A tryptophan sits on a loop at this site of a DUF3908 domain-containing protein from Clostridia, our target. Our starting point is a 63-residue helical minibinder.

Target sequence: MNVDFKEIKDYFYNNRYSNNIARKYAGMFEKVSQVIDEDDILYFYPKYLFVDEQTLQLYFILKNNKFIKVWINGDKHIVIEYFNINRIKSVTYECPLDDYGDYRLTLLFEENVEEITFISKEDTNEGWKYKFDKAIRSIAKYFAQINNHRY

Starting binder: SNLTAEELFDLADEAQYDFMLHDWTAIGAEEDSELSSENRQLASDYYQEWEDLMKRANEAAAQ

A model of the two together, with the target as the first chain:
Amino acid sequence: MNVDFKEIKDYFYNNRYSNNIARKYAGMFEKVSQVIDEDDILYFYPKYLFVDEQTLQLYFILKNNKFIKVWINGDKHIVIEYFNINRIKSVTYECPLDDYGDYRLTLLFEENVEEITFISKEDTNEGWKYKFDKAIRSIAKYFAQINNHRY
Amino acid sequence: SNLTAEELFDLADEAQYDFMLHDWTAIGAEEDSELSSENRQLASDYYQEWEDLMKRANEAAAQ
Repeated sequence: MNVDFKEIKDYFYNNRYSNNIARKYAGMFEKVSQVIDEDDILYFYPKYLFVDEQTLQLYFILKNNKFIKVWINGDKHIVIEYFNINRIKSVTYECPLDDYGDYRLTLLFEENVEEITFISKEDTNEGWKYKFDKAIRSIAKYFAQINNHRY
Repeated sequence: SNLTAEELFDLADEAQYDFMLHDWTAIGAEEDSELSSENRQLASDYYQEWEDLMKRANEAAAQ
């Protein structure tokens, strides 16, 4: 199974009365669903999902090349940040020489925008690492395809 | 040391999160793998801890 938006959304929803963090994330997924049509999701990447001492960040690539980051700022604000893919200065894809190495994708933006990284070893736990590797490979292919059309 | 009801509810919330973490890890792991079975056992252990902490918290809240 690939990393799936609806399955993760439902998991936090089903635990929303049992845990405060699950309640917050269920709320985040609900707000996202109000502005993003699930049928428009091409790629989904939940950075830091169940990673100790990290805070979940949701990344979406939608139809029409929309790129979105969603996260909770402090205790109360859900931030939906829209990126202009045309402002990406470089995309660096690192893949292992063997079957057991690490995958990394780095998006470097123009001027004063913090770079975005997808690193399966850091972004998930050992039960999900291989599935995150597949997600990173798919996202890297997407960016390779859109670079062919920039000119 | 005697914990307040509030402190016990906070610990219960943490135990429930740890349950979810290991439950989710087991879901991602290969079925019937050692990784899956180890995480299911940990999830079960944290669920038991959550039940105990909730019982203790409710007892502490009832004067």

Every structure here is computed, as is every verdict on whether a change helps, harms or leaves binding alone; nothing is measured. Each design is compared with the parent sequence, the best one so far.

## Position 35

L35, on the binder's second helix, packs against the target's loop residue E126. What does L35W do? The modelled interaction gets much weaker, and no reliable pose emerges. The indole ring may be too bulky beside this loop.

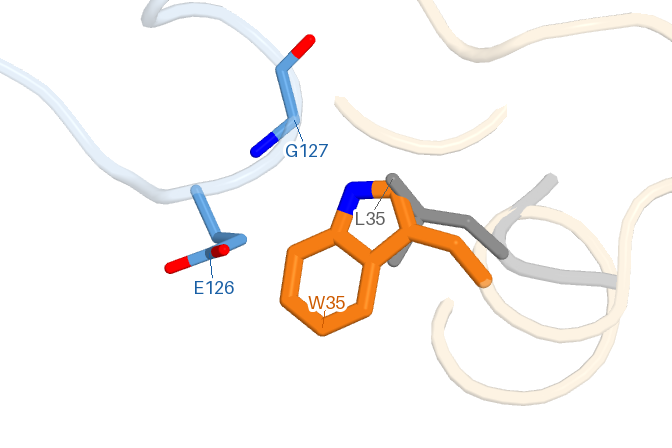
L35W beside target E126 and G127, with the old side chain gray, the new one orange and target residues blue. These views use one predicted model apiece and draw its polar contacts as dashes; the text follows the consensus of the predictions, so the two can differ.

## Positions 19 and 35

The binder's F19 grazes target N15, and L35 rests on target E126. How do F19Y and L35I fare together? This design is more likely to bind, by the model, and becomes the parent sequence. Both residues keep their predecessors' contacts, while binder D23 gains packing on target Y11 and binder N39 a hydrogen bond to E126. The helices may settle more snugly, though neither change can be credited alone.

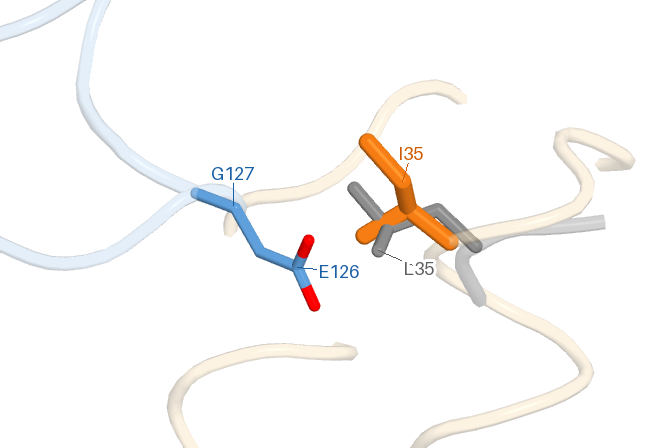
L35I near target E126 and G127.

## Positions 25 and 35

On the binder's first helix, T25 packs and hydrogen-bonds with target N125, while I35 lies against target E126. What follows from T25Y with I35R? The pair is predicted to destabilize the complex severely, leaving no trustworthy pose. Arginine might seem a natural partner for glutamate, but both new side chains are larger, and either could crowd the loop.

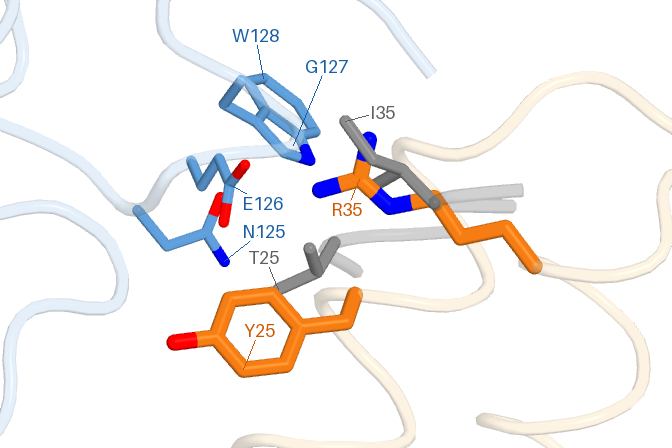
T25Y and I35R along target N125 to W128.

## Position 50

W50, on the binder's second helix, only brushes target S18. Does W50Y matter? The modelled interaction gets stronger, and the change is carried forward. Tyrosine now packs on S18, perhaps because its smaller ring fits this edge more easily.

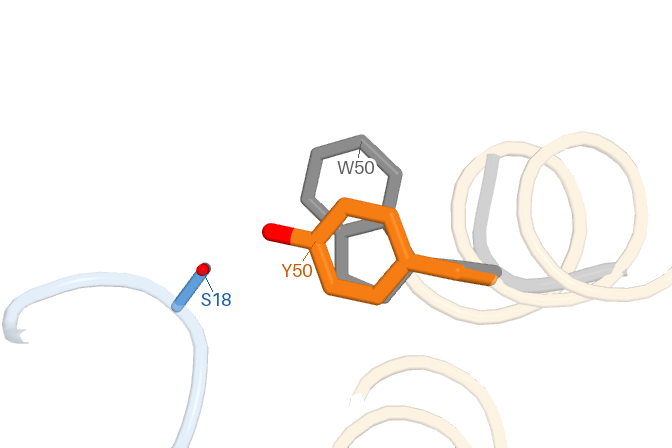
W50Y next to target S18.

## Positions 21 and 25

The binder's L21 leans on target F50, and T25 bonds to target N125. What if we introduce L21T and T25L? The result is expected to be a much weaker binder, with no dependable pose. One change shortens a hydrophobic side chain beside an aromatic ring and the other removes a hydroxyl; either loss could be responsible.

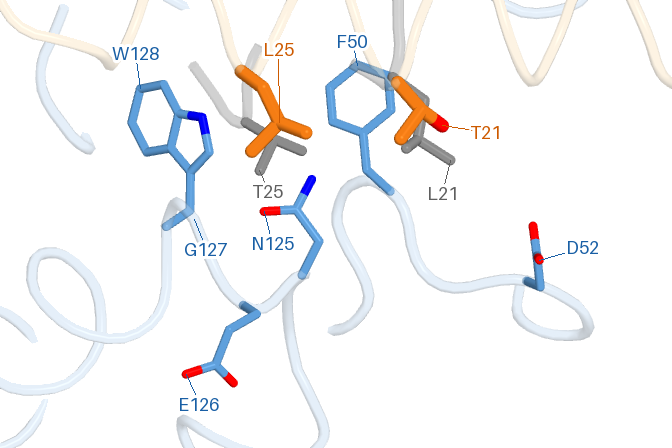
T25L and L21T with target F50, D52 and N125 to W128.

## Positions 13 and 27

Binder D13 packs and hydrogen-bonds with target N19 and N20, whereas I27 skims target Y11 and W128. Where do D13S and I27L leave us? Predicted binding is about the same, and the parent sequence stays. Serine still touches N19 and bonds to the N20 backbone, and leucine grazes W128. Binder Q16 trades its hydrogen bond to target S18 for one to N19, while it and binder M20 lose packing on N19. This polar patch seems able to rearrange.

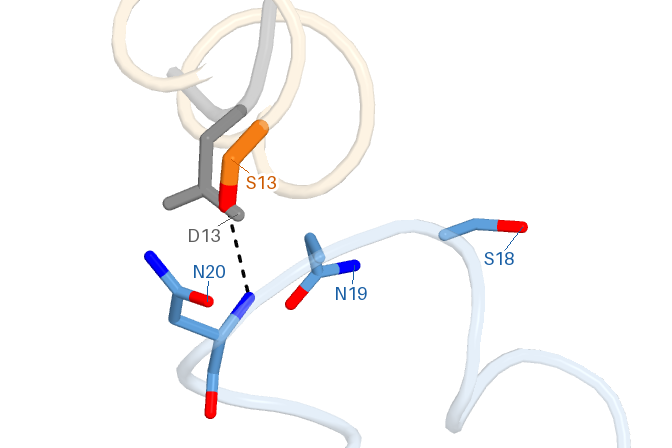
D13S beside target S18, N19 and N20.

## Position 38

E38, on the binder's second helix, has no lasting target contact. What does reversing its charge with E38K achieve? The design is about as likely to bind, by the model, and is not kept. Lysine does form a salt bridge with target E126, but an exposed ion pair may barely repay the water it displaces.

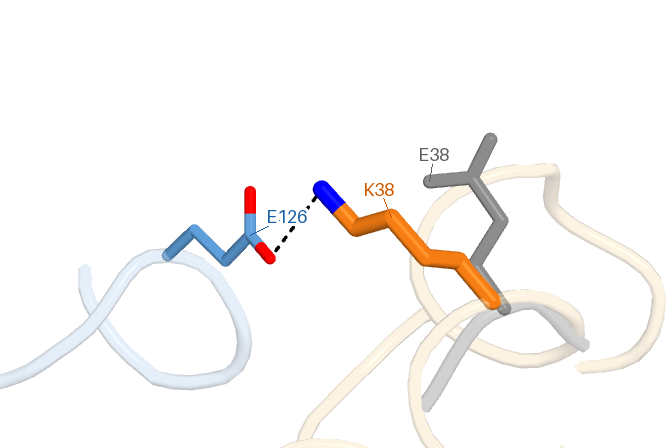
E38K and target E126.

## Positions 20 and 21

Binder M20 nestles among target Y11, F12, N15, N19, A22 and F50, its backbone hydrogen-bonded to Y11; L21 also touches F50. How does the site take M20S with L21R? The modelled interaction gets far weaker. Yet serine hydrogen-bonds to Y11 and N15, and arginine bonds to Y11 and F50 and forms a salt bridge with target D52. Methionine's packing is gone, however, as are binder D13's hydrogen bonds to N19. The new polar links probably cannot replace a filled hollow, although the two changes are not separated.

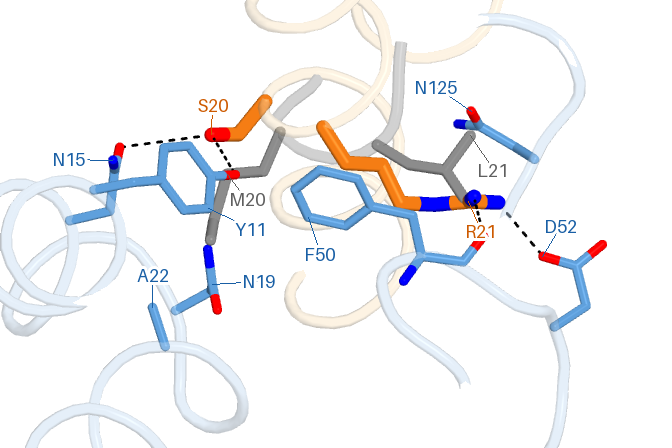
M20S and L21R among target residues including Y11, N15, F50 and D52.

## Positions 16 and 36

The binder's Q16 hydrogen-bonds to target N15 and S18 and packs on S18 and N19; S36 makes no steady contact. What comes of Q16Y and S36Q? They are predicted to stabilize the complex, and both enter the parent sequence. Tyrosine keeps the N15 bond and lies across N15, S18 and N19, although binder Y50 loses its packing on S18 and M20 its packing on target F12. Since Q36 stays clear of the target, the ring's broad coverage is the likelier cause, but it is not tested alone.

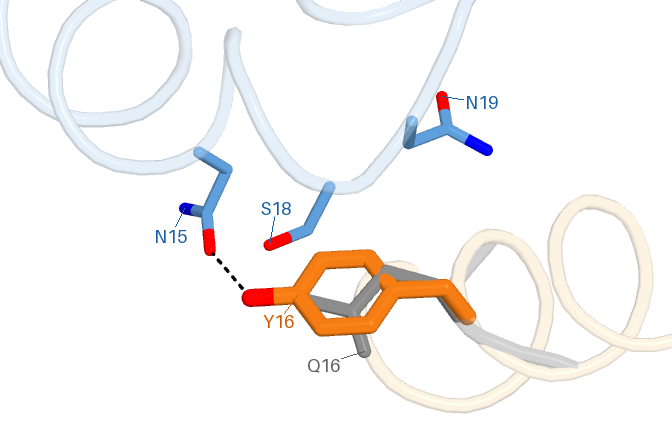
Q16Y with target N15, S18 and N19.

## Position 21

Binder L21 has one packing partner, target F50. How does L21M compare? The modelled interaction holds steady, so leucine stays. Methionine packs on the same ring, suggesting that either medium-sized hydrophobic side chain serves.

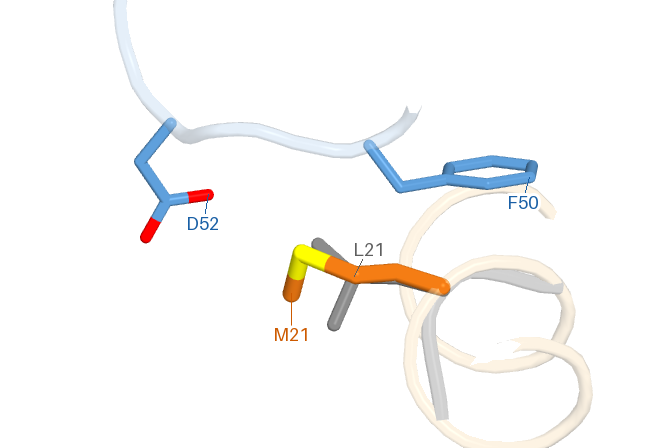
L21M near target F50 and D52.

## Positions 25 and 28

Binder T25 touches target N125, and the backbone of G28 hydrogen-bonds to target K131. What happens with T25N and G28E? This design is much less likely to bind, by the model, and finds no convincing pose. Asparagine can still hydrogen-bond and glutamate could in principle pair with lysine, but there may be no room for a side chain at 28. The change at 25 may also contribute.

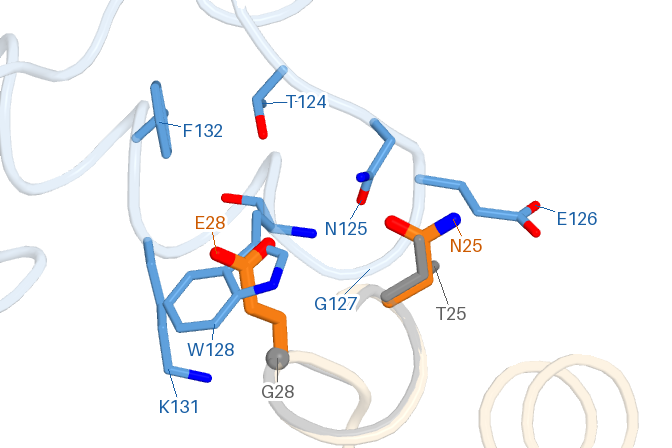
T25N and G28E laid onto the parent's pose, near target residues including N125, W128 and K131.

## Position 44

S44, on the binder's second helix, has no regular partner on the target. Does S44A register? Predicted binding is essentially unchanged, and serine is retained. Alanine makes no steady contact either, and its preference for helices brings no evident benefit.

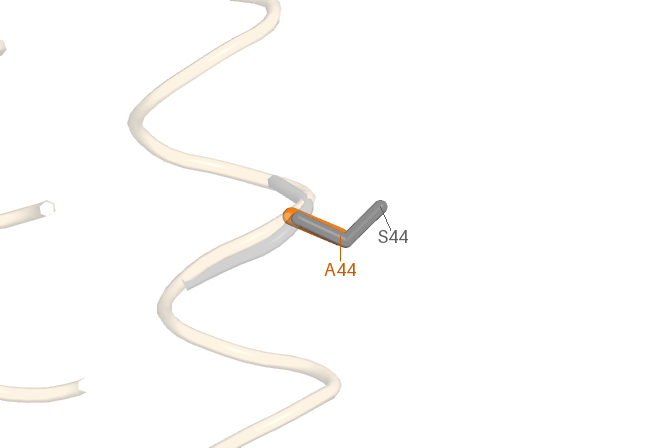
S44A, with no target residue close enough to draw.

## Position 24

Binder W24 packs among target I8, Y11, L49, F50 and W128, with a backbone hydrogen bond to W128. What is the effect of W24R? We get what is expected to be a far weaker binder, without a credible pose. Arginine is large too, but it presumably cannot match the indole's shape and would put a charge in a hydrophobic pocket.

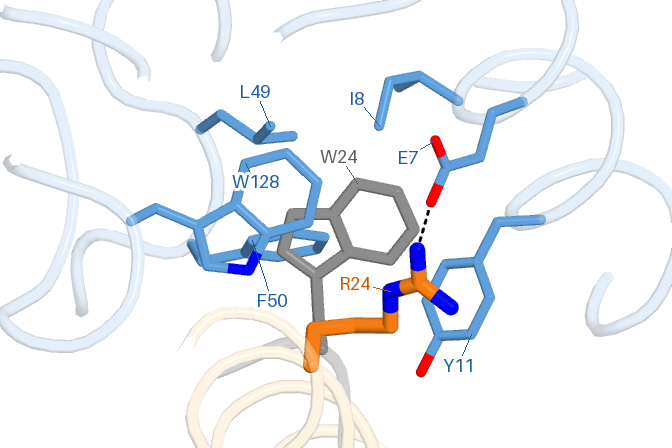
W24R among target E7, I8, Y11, L49, F50 and W128.

## Positions 17 and 20

The binder's Y17 rests on target I21 and F50, and M20 fills the space among target Y11, N15, N19, A22 and F50. What about Y17F with M20K? The modelled interaction weakens sharply, and the pose becomes uncertain. Phenylalanine preserves the ring, so burying lysine's charge is the more plausible culprit, though the lost hydroxyl cannot be excluded.

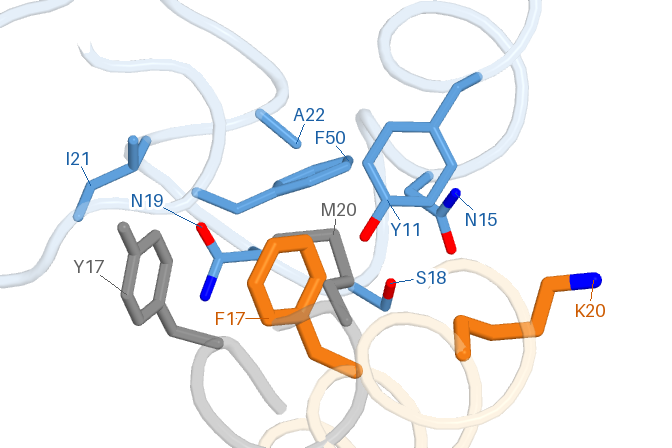
M20K and Y17F with target residues including Y11, I21, A22 and F50.

## Position 28

G28 ends the binder's first helix, its backbone bonded to target K131. What does G28Q do by itself? It is predicted to destabilize the complex greatly, with no well-defined pose. Glutamine is uncharged, so size or backbone shape is the likely problem: glycine allows a close approach and turns that other residues resist. That would fit the G28E design too.

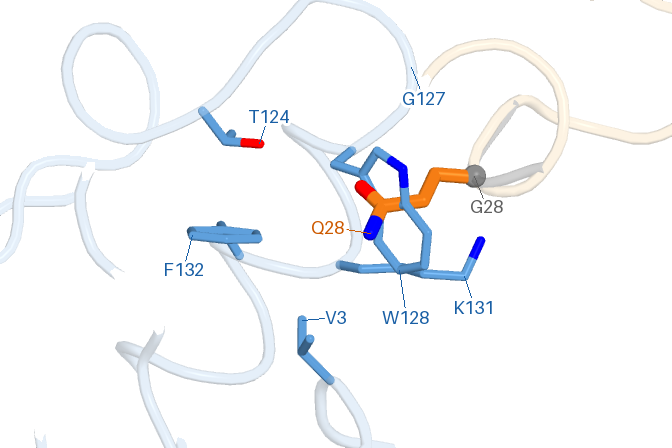
G28Q laid onto the parent's pose, near target residues including G127, W128 and K131.

## Position 13

Binder D13 engages target N19 and N20 through packing and hydrogen bonds. What happens when D13N removes its charge? The design is expected to be an equally good binder, and the parent sequence stands. Asparagine reproduces every contact, suggesting that hydrogen bonding matters more here than charge.

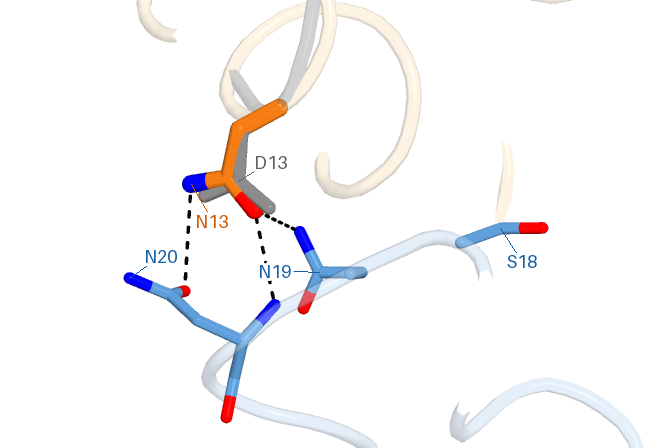
D13N beside target S18, N19 and N20.

## Positions 13 and 35

Again binder D13 holds target N19 and N20, and I35 packs on target E126. How do D13G and I35Q turn out? By the model, the design is far less likely to bind. Glycine keeps only a backbone bond to N19, while glutamine still packs on E126 and adds a bond to its backbone. Lost contacts and a looser helix at 13 could explain this, but I35Q may share the blame.

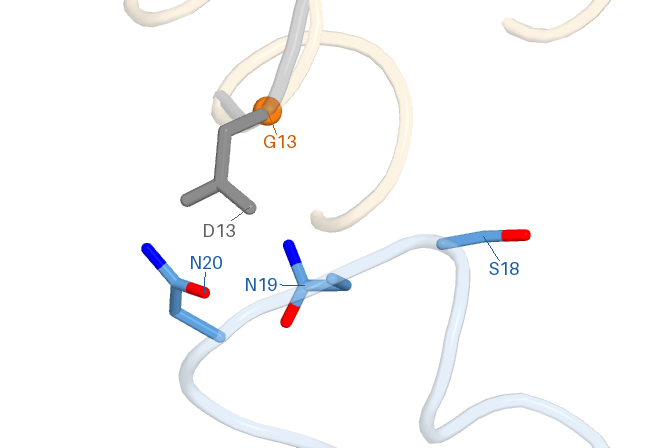
D13G beside target S18, N19 and N20.

## What this target wants

The best design carries Q16Y, F19Y, L35I, S36Q and W50Y. It is expected to be a much stronger binder than the start, and its interface is predicted with confidence.

Final binder: SNLTAEELFDLADEAYYDYMLHDWTAIGAEEDSEIQSENRQLASDYYQEYEDLMKRANEAAAQ

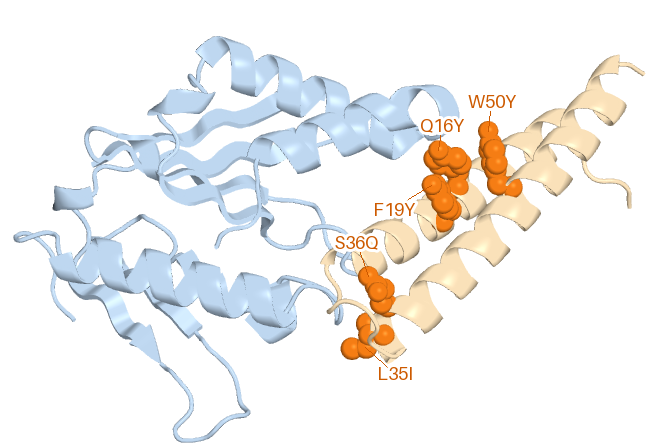
The final complex, target pale blue and binder pale orange, with side chains that differ from the start as orange spheres.

The predictions favor a hydrophobic center on the binder's first helix: W24 in the pocket lined by target I8, Y11, L49, F50 and W128, M20 between Y11 and F50, and Y17 and a leucine or methionine at 21 against F50. At the target's polar N15 to N20 stretch, they favor a small hydrogen-bonding side chain at binder position 13 and probably tyrosine at 16, with tyrosine preferred to tryptophan at 50.

Along the target's N125 to K131 stretch, the predictions favor glycine at binder position 28 and a compact aliphatic residue at 35. Threonine is the cautious choice at 25, although its replacements are only tested in pairs. Avoid charge at 24 and probably 20, long side chains at 28 and tryptophan at 35, and do not expect an added salt bridge to make up for lost packing.